# Reshaping a minibinder for an FeS cluster biogenesis domain protein

The surface this binder covers is a hydrophobic patch where a helix of the target meets neighbouring strands, with lysine and arginine side chains around the rim. The target is an FeS cluster biogenesis domain-containing protein from Thermoactinomycetaceae, possibly just one domain of it, and the binder is a helical miniprotein of 92 residues. All structures and outcomes here are computed, and none has been measured.

Target sequence: MKISTEANEFLKKLMKKRNKSGIRIGYNESSTCGLSNFNLIFDHFKNGDYVKVKNGLTIYYRDDVASYLHRLYISFENGRLELRDIE

Starting binder: ESKNYRQAFQFLKDNKDAFIELVSKIDGDPNLAKLFRDPDEGIEEKIEELKRLIDKLEEDGIKSSFAMSVNFALNIVLSELEDRLEERRRRQ

Folding the sequences together gives this model.
């Protein structure tokens, strides 16, 4: 999992504004044509979560994301957050 | 005020029709033209509407790259409006 410096700072700011303890990475089942459908929301810990900390950012996820997490690149450019598969 | 705020607004404006369609599909109020007016006009109403839309997007699950982009643009706009409201109240 990679997070650009800009994305990391942006997510930490919004996490504080939303009063949430971390980000939650999810996976949309309605993916089309092999495109990755990761999603991200601000949330608190829930029973059954895996927890990872990267660059001071707490990350919650489940089994559906666990095998893909190492391929995830989060960037922030031109006012937009992007979640990409780096492989 | 910030570069991110202006860019988030510009993203929503550039994609207004698709944004309105998305909001309508998640049972949101399509009276979003207020977001594109003076940011200090009706600020409390805009904040409440943005919170509701963000909650609905998250409740339905983020189902596309566009919905993800909209969700974060709304979060950026909400954050800026909350800062402006707090500053206005401090000057009263």
């Amino acid at each position: 999992m990679k997070i650009s410096t800009e994305a990391n700072e942006f997510l930490k700011k919004l996490m504080k504004k939303r009063n949430k303890s971390g980000i939650r990475i999810g996976y949309n089942e309605s993916s089309t044509c092999g495109l990755s459908n990761f999603n991200l929301i601000f949330d608190h810990f829930k029973n059954g979560d895996y927890v990872k900390v990267k660059n001071g950012l707490t990350i919650y996820y489940r089994d559906d994301v666990a095998s893909y997490l190492h391929r995830l690149y989060i960037s922030f450019e031109n006012g937009r957050l992007e979640l990409r598969d780096i492989e | 005020e910030s570069k991110n705020y202006r860019q988030a607004f510009q993203f929503l404006k550039d994609n207004k029709d698709a944004f309105i369609e998305l909001v309508s599909k998640i049972d949101g109020d399509p009276n979003l033209a207020k977001l594109f007016r003076d940011p200090d006009e009706g600020i409390e109403e805009k904040i409440e509407e943005l919170k509701r839309l963000i909650d609905k997007l998250e409740e339905d699950g983020i189902k596309s790259s566009f919905a993800m982009s909209v969700n974060f643009a709304l979060n950026i706009v909400l954050s800026e409006l909350e800062d402006r409201l707090e500053e206005r109240r401090r000057r009263q």

At the outset, the binder's fourth helix lies across the patch, setting Met68, Phe72 and Ile76 against target residues that include Phe10, Leu11, Leu40, Phe42, Phe76 and Leu81. Its first helix meets the edge formed by target Phe76 to Arg80, and Glu58 on its third helix pairs with target Arg18. Each candidate is made from the parent, meaning the best design so far, and is compared with it.

1. What does Asp83→Tyr do on the binder's fourth helix? It is predicted to be severely damaging. In the parent, Asp83 forms a salt bridge with target Lys17, whereas the tyrosine candidate cannot be placed on the target with confidence. Trading a small acid for a bulky, neutral ring plausibly removes an attraction that helps locate the helix, though there are no reliable new contacts to confirm this. The parent stays.

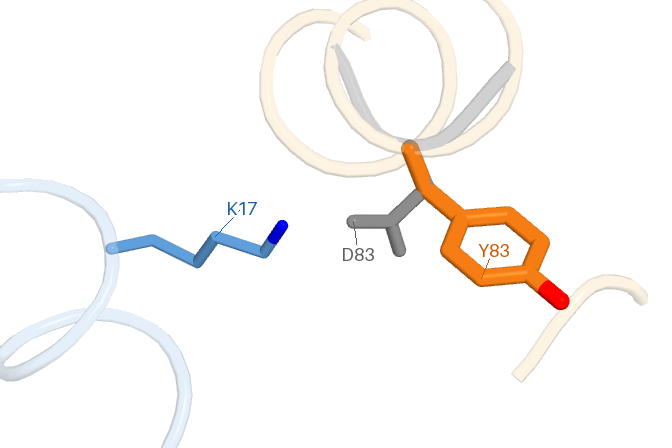
Asp83→Tyr beside target Lys17, with the candidate laid onto the parent's pose, the old side chain in gray, the new one in orange and target residues in blue. In every panel, a dashed line is a polar contact in that particular model; the description keeps to bonds found in a majority of the models.

2. How does the binder respond to Phe11→Arg + Ser65→Pro? The pair is predicted to be advantageous and gives us a new parent. Phe11, on the first helix, rested against target Arg80. Arg11 keeps that contact and adds a hydrogen bond to the backbone of target Gly79, although it brings two positive charges close together. On the fourth helix, Ser65 had no lasting partner, while Pro65 touches target Leu35. Binder Asn4 also gains packing and a backbone hydrogen bond at target Gly79, and binder Ile62 reaches target Ile41. These gains may outweigh the repulsion, but neither substitution can be credited alone.

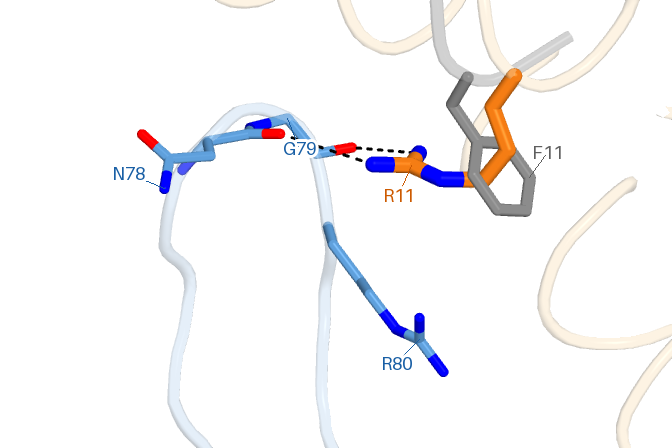
Phe11→Arg with target Asn78, Gly79 and Arg80.

3. And Gln7→Ala, one turn away on the first helix? This substitution is predicted to be advantageous, and it is carried forward. Gln7 lay against target Asn78 and made a hydrogen bond to the backbone of target Gly79. Ala7 keeps only the Asn78 contact, so the contacts do not explain the improvement. Alanine's preference for helices, or its smaller bulk beside the target loop, may contribute.

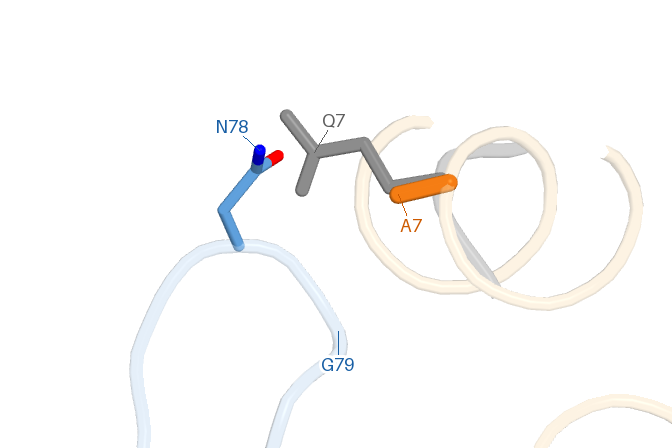
Gln7→Ala with target Asn78 and Gly79.

4. What comes of Ala8→Ile, right next door? The prediction is that it is heavily damaging, so Ala8 stays. The binder's alanine only grazes target Gly79, and with isoleucine there is no dependable model of the complex. A larger, branched side chain may crowd the target loop or disturb the binder's own packing. A faint contact need not mean there is space to fill.

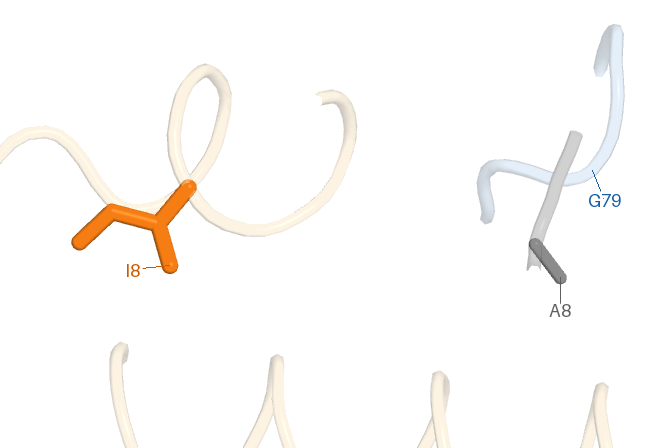
Ala8→Ile near target Gly79, with the candidate laid onto the parent's pose.

5. How does Ser69→Asp fare on the fourth helix? It is predicted to be advantageous, and this candidate becomes the parent. Ser69 made no consistent contact with the target, but Asp69 forms a salt bridge with target Arg80. The likely benefit is a negative charge in a positive neighbourhood, particularly as binder Arg11 also sits close to that arginine.

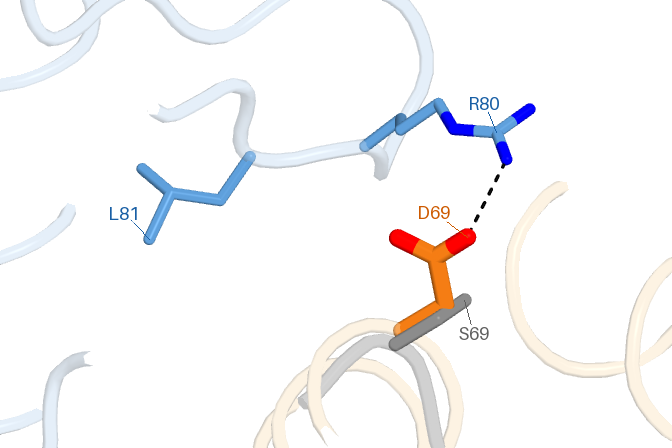
Ser69→Asp with target Arg80 and Leu81.

6. What follows from Ala7→Ser + Asp69→Pro? Together they are predicted to be very damaging, and neither is kept. In the parent, Ala7 lightly touches target Asn78 and Asp69 pairs with target Arg80. The candidate has no trustworthy bound arrangement. Proline is the natural suspect, since it removes the charge and lacks the backbone NH that a helix uses for hydrogen bonding, but the serine's share cannot be separated out.

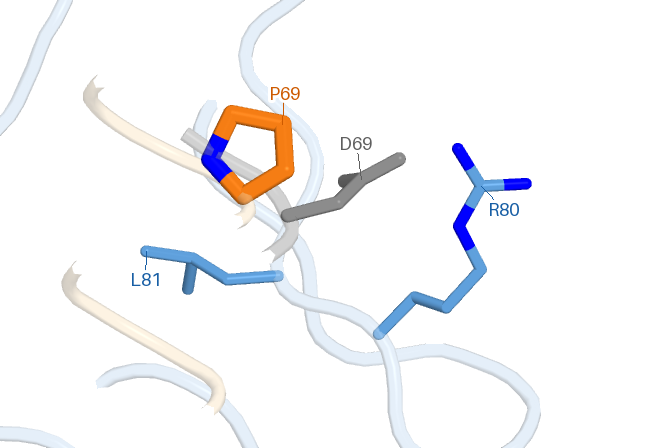
Asp69→Pro with target Arg80 and Leu81.

7. What happens with Phe72→Gln, at the centre of the binder's footprint? This one is predicted to be strongly damaging. Phe72 nestles among target Phe10, Leu11, Leu14, Phe76 and Leu81. Gln72 instead lies against target Arg80 and Leu81, with a hydrogen bond to the Leu81 backbone. Binder Ile76 loses its hold on target Phe76 and Gly79, while binder Glu82 and Glu86 pick up target Lys17. The new contacts appear to be a poor exchange for a large ring buried among nonpolar side chains, and Phe72 remains.

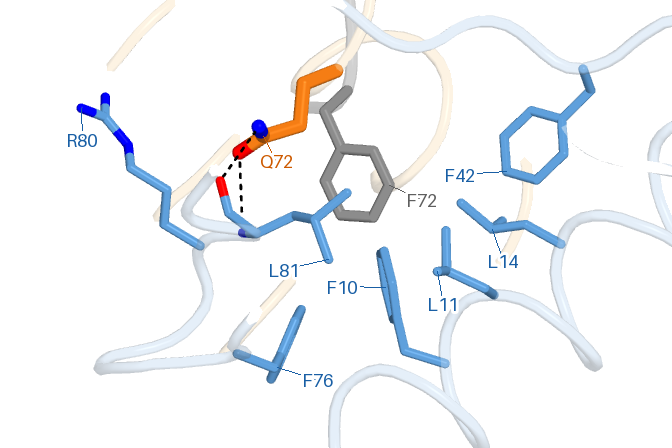
Phe72→Gln with target Phe10, Leu11, Leu14, Phe42, Phe76, Arg80 and Leu81.

8. Does Asp17→Glu on the binder's first helix make a difference? It is predicted to be tolerated, with essentially no change. Neither acid makes a steady contact with the target, and the substitution preserves the charge while adding only a methylene group. The parent keeps Asp17.

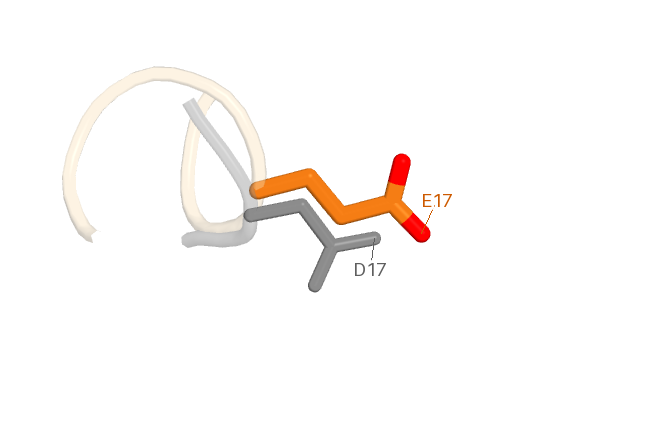
Asp17→Glu, with no target residue close enough to be drawn.

9. Where does Phe72→Tyr + Ser79→Lys lead? The combination is predicted to be deeply damaging and is set aside. The parent's Phe72 fills the hydrophobic patch and its Ser79 brushes target Lys13, Leu14 and Lys17, but no convincing complex emerges for the candidate. Tyrosine could push a hydroxyl into nonpolar surroundings, and lysine could be repelled by the target's lysines. Either or both may be responsible, so this does not settle whether tyrosine alone would fit.

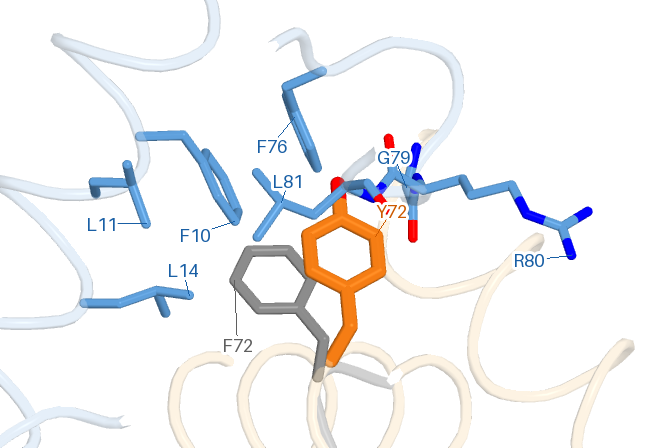
Phe72→Tyr, with the candidate laid onto the parent's pose, among target Phe10, Leu11, Leu14, Phe76, Gly79, Arg80 and Leu81.

10. What about Arg11→Lys + Phe72→Ser? A severely damaging effect is predicted, and the parent stands. Arg11 made hydrogen bonds to the backbone of target Asn78 and Gly79 and packed against target Arg80. Lys11 retains only the unfavorable closeness to that positive charge. Ser72 gives up the ring's hydrophobic contacts for a hydrogen bond to the backbone of target Leu81. Elsewhere, binder Met68 loses target Leu83 and binder Glu82 gains target Lys17. The result echoes Phe72→Gln and suggests that the emptied patch matters, though the lysine may add to the cost.

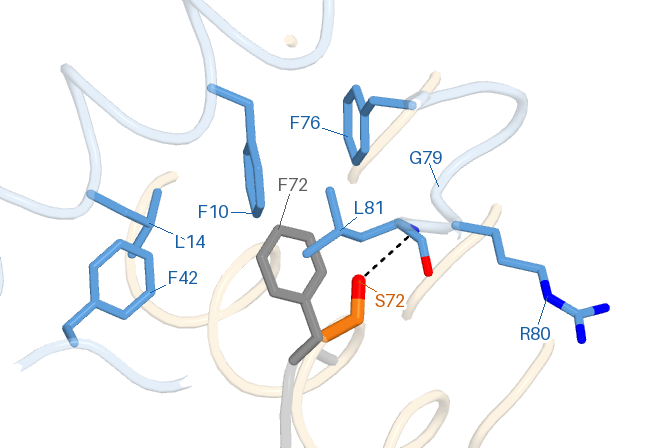
Phe72→Ser with target Phe10, Leu14, Phe42, Phe76, Gly79, Arg80 and Leu81.

11. How does the fourth helix take Asp69→Tyr + Leu78→Ile? These substitutions are predicted to be highly damaging, and both are dropped. Asp69 had its salt bridge with target Arg80, and Leu78 just reached target Arg18. With the replacements, the binder's position becomes too uncertain to read contacts from. Tyrosine removes the negative charge and adds bulk, while isoleucine suits a helix somewhat less well than leucine, so there is a possible cost at each site.

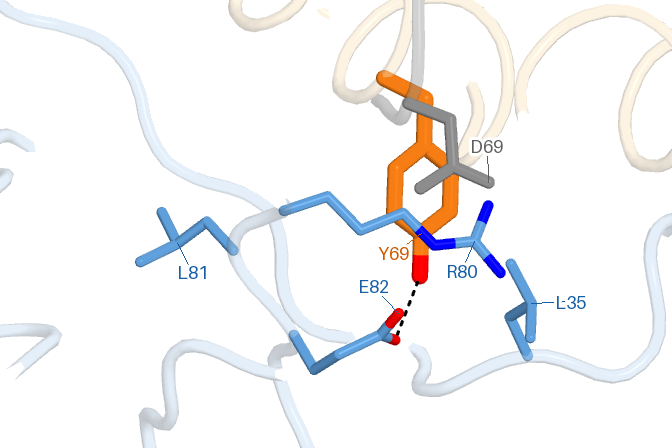
Asp69→Tyr with target Leu35, Arg80, Leu81 and Glu82.

12. What is the effect of Asp69→Glu on its own? It is predicted to be tolerated, leaving the candidate about level with the parent. The longer Glu69 no longer makes the salt bridge and only skims target Arg80 and Leu81. This suggests that having a negative charge nearby matters more than the exact geometry of the pair. With nothing gained, Asp69 stays.

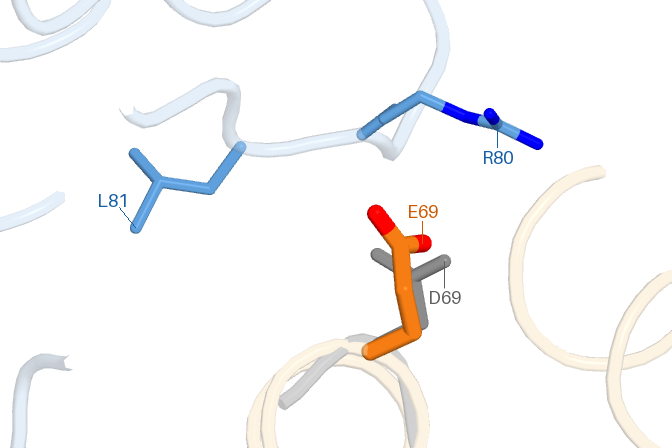
Asp69→Glu with target Arg80 and Leu81.

13. What does Glu1→Arg do at the binder's N-terminus? The charge reversal is predicted to be tolerated, with no real shift either way. Glu1 had only a glancing contact with target Lys13, and Arg1 has no regular partner. A flexible chain end can presumably turn away from a like charge at little cost. The parent is unchanged.

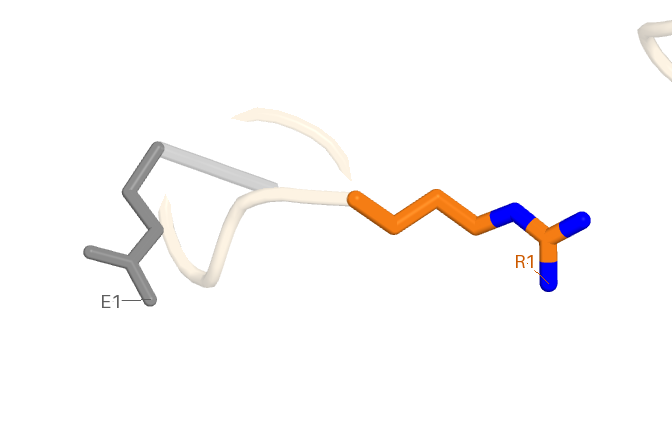
Glu1→Arg, with the old binder laid onto the new pose and no target residue near enough to be drawn.

14. How does Glu58→Met play out on the third helix? It is predicted to be damaging, though less so than the substitutions that cost the binder its ring at position 72. Glu58 formed a salt bridge with target Arg18 and leaned on target Ile41, whereas Met58 scarcely reaches target Phe42. Binder Asp55 also loses its salt bridge to Arg18, and binder Met68 and Phe72 lose target Leu40 and Leu11 respectively. In return, binder Leu78 and Glu82 engage Arg18, and binder Ser79 gains a backbone hydrogen bond with target Lys17. The rearrangement seems not to repay the lost charge pairing and core packing, so Glu58 is retained.

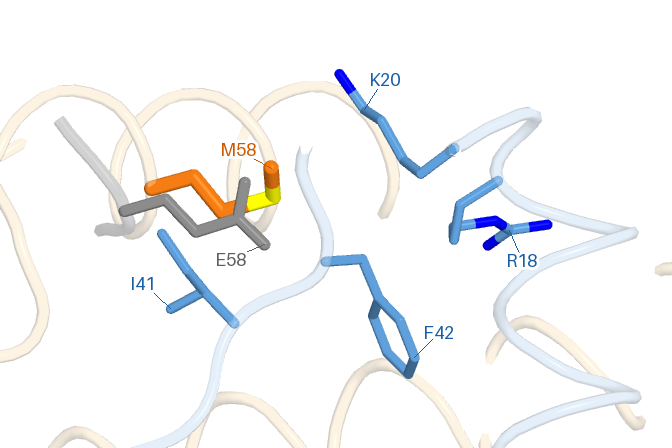
Glu58→Met with target Arg18, Lys20, Ile41 and Phe42.

15. What results from Asp69→Arg + Leu78→Ser? The pair is predicted to be badly damaging and goes no further. Arg69 packs against target Arg80, putting a like charge where there was a salt bridge. Ser78 loses the light touch that leucine had on target Arg18, and binder Asn4 lets go of target Phe76 and Gly79. Repulsion would fit the other results at position 69, but the serine could contribute too.

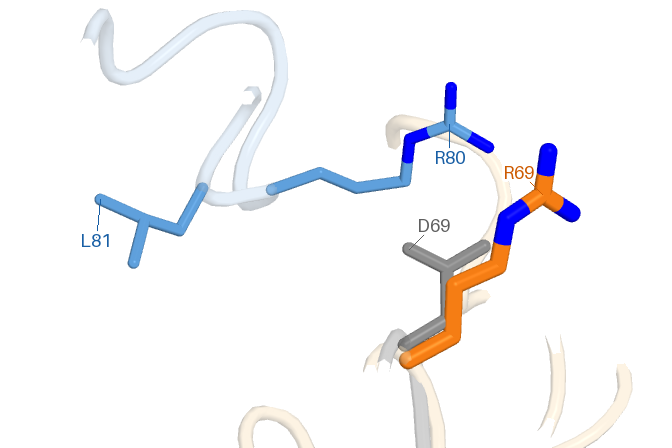
Asp69→Arg with target Arg80 and Leu81.

16. What does Asn75→His change on the fourth helix? The substitution is predicted to be advantageous and is adopted into the parent. Asn75 made a hydrogen bond to target Arg18 and touched target Phe42. His75 keeps both, adds a backbone hydrogen bond with Arg18, and packs against that arginine and target Leu14. Binder Leu78 now rests on Arg18 as well, and binder Ser79 forms hydrogen bonds with target Lys17. A polar ring seems well suited to this border between the hydrophobic patch and the charged rim. Binder Asp55 and Glu58 both lose their salt bridges to Arg18, so those pairings appear dispensable when other contacts compensate.

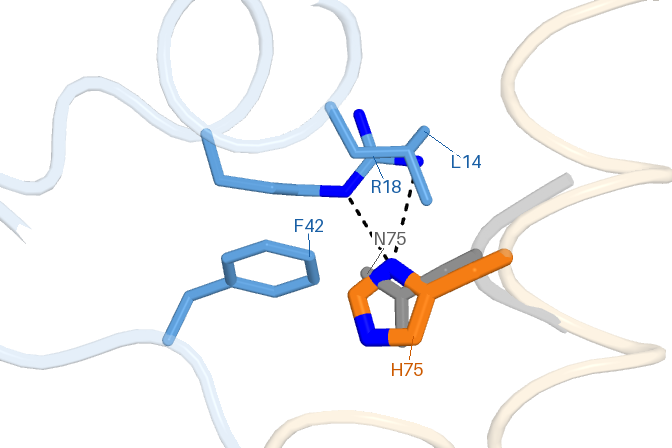
Asn75→His with target Leu14, Arg18 and Phe42.

17. And how does Ile76→Tyr fare at the neighbouring position? It is predicted to be sharply damaging, so Ile76 is kept. The isoleucine packs against target Phe10, Phe76 and Gly79. Tyr76 still meets both phenylalanines but loses Gly79, a small difference that hardly explains so large a setback. The long, rigid ring and its hydroxyl may fit this spot less well than a compact aliphatic side chain.

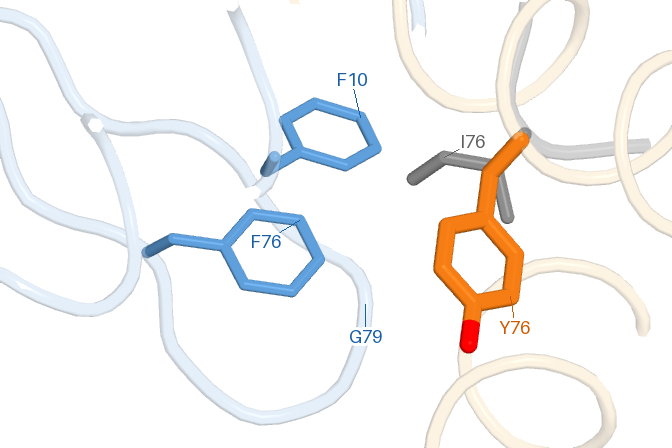
Ile76→Tyr with target Phe10, Phe76 and Gly79.

The best design overall is candidate 16, which carries Gln7→Ala + Phe11→Arg + Ser65→Pro + Ser69→Asp + Asn75→His. It is predicted to be far better than the starting binder, and its interface is modelled with confidence.

Final binder: ESKNYRAAFQRLKDNKDAFIELVSKIDGDPNLAKLFRDPDEGIEEKIEELKRLIDKLEEDGIKSPFAMDVNFALHIVLSELEDRLEERRRRQ

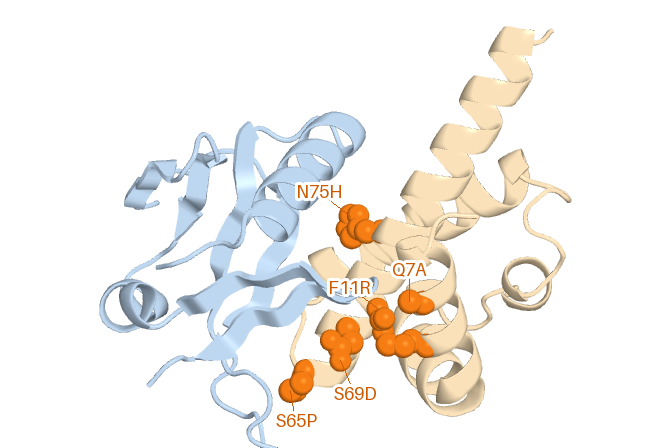
The whole final complex, with the target in pale blue, the binder in pale orange and the side chains that differ from the start as orange spheres.

So what does this target want from a binder? The predictions favor a helix with a nonpolar centre laid across the hydrophobic patch. Binder Phe72 carries that centre, contacting target Phe10, Leu11, Leu14, Leu40, Phe42 and Leu81, with Met68 on one side and a compact Ile76 on the other. At position 75 they favor histidine, which can both pack and form hydrogen bonds beside target Leu14, Arg18 and Phe42.

Around the rim, the predictions favor acids facing the target's positive charges: Asp or Glu at binder position 69 near target Arg80, and Asp83 against target Lys13 and Lys17. Binder Glu82 pairs with target Arg18 in the final model, and Glu58 is preferred over methionine. On the first helix, alanine is favored at positions 7 and 8, while Asn4 and Arg11 hold the backbone of target Gly79. Arg11 and Pro65 are supported only as a pair, and binder positions 1 and 17 accepted the substitutions tried.

The clearest things to avoid, according to the predictions, are a polar side chain in place of Phe72, extra bulk at positions 8 and 76, and a large neutral residue in place of Asp83. Proline, tyrosine and arginine at position 69 also look risky, although each was tested only alongside another substitution.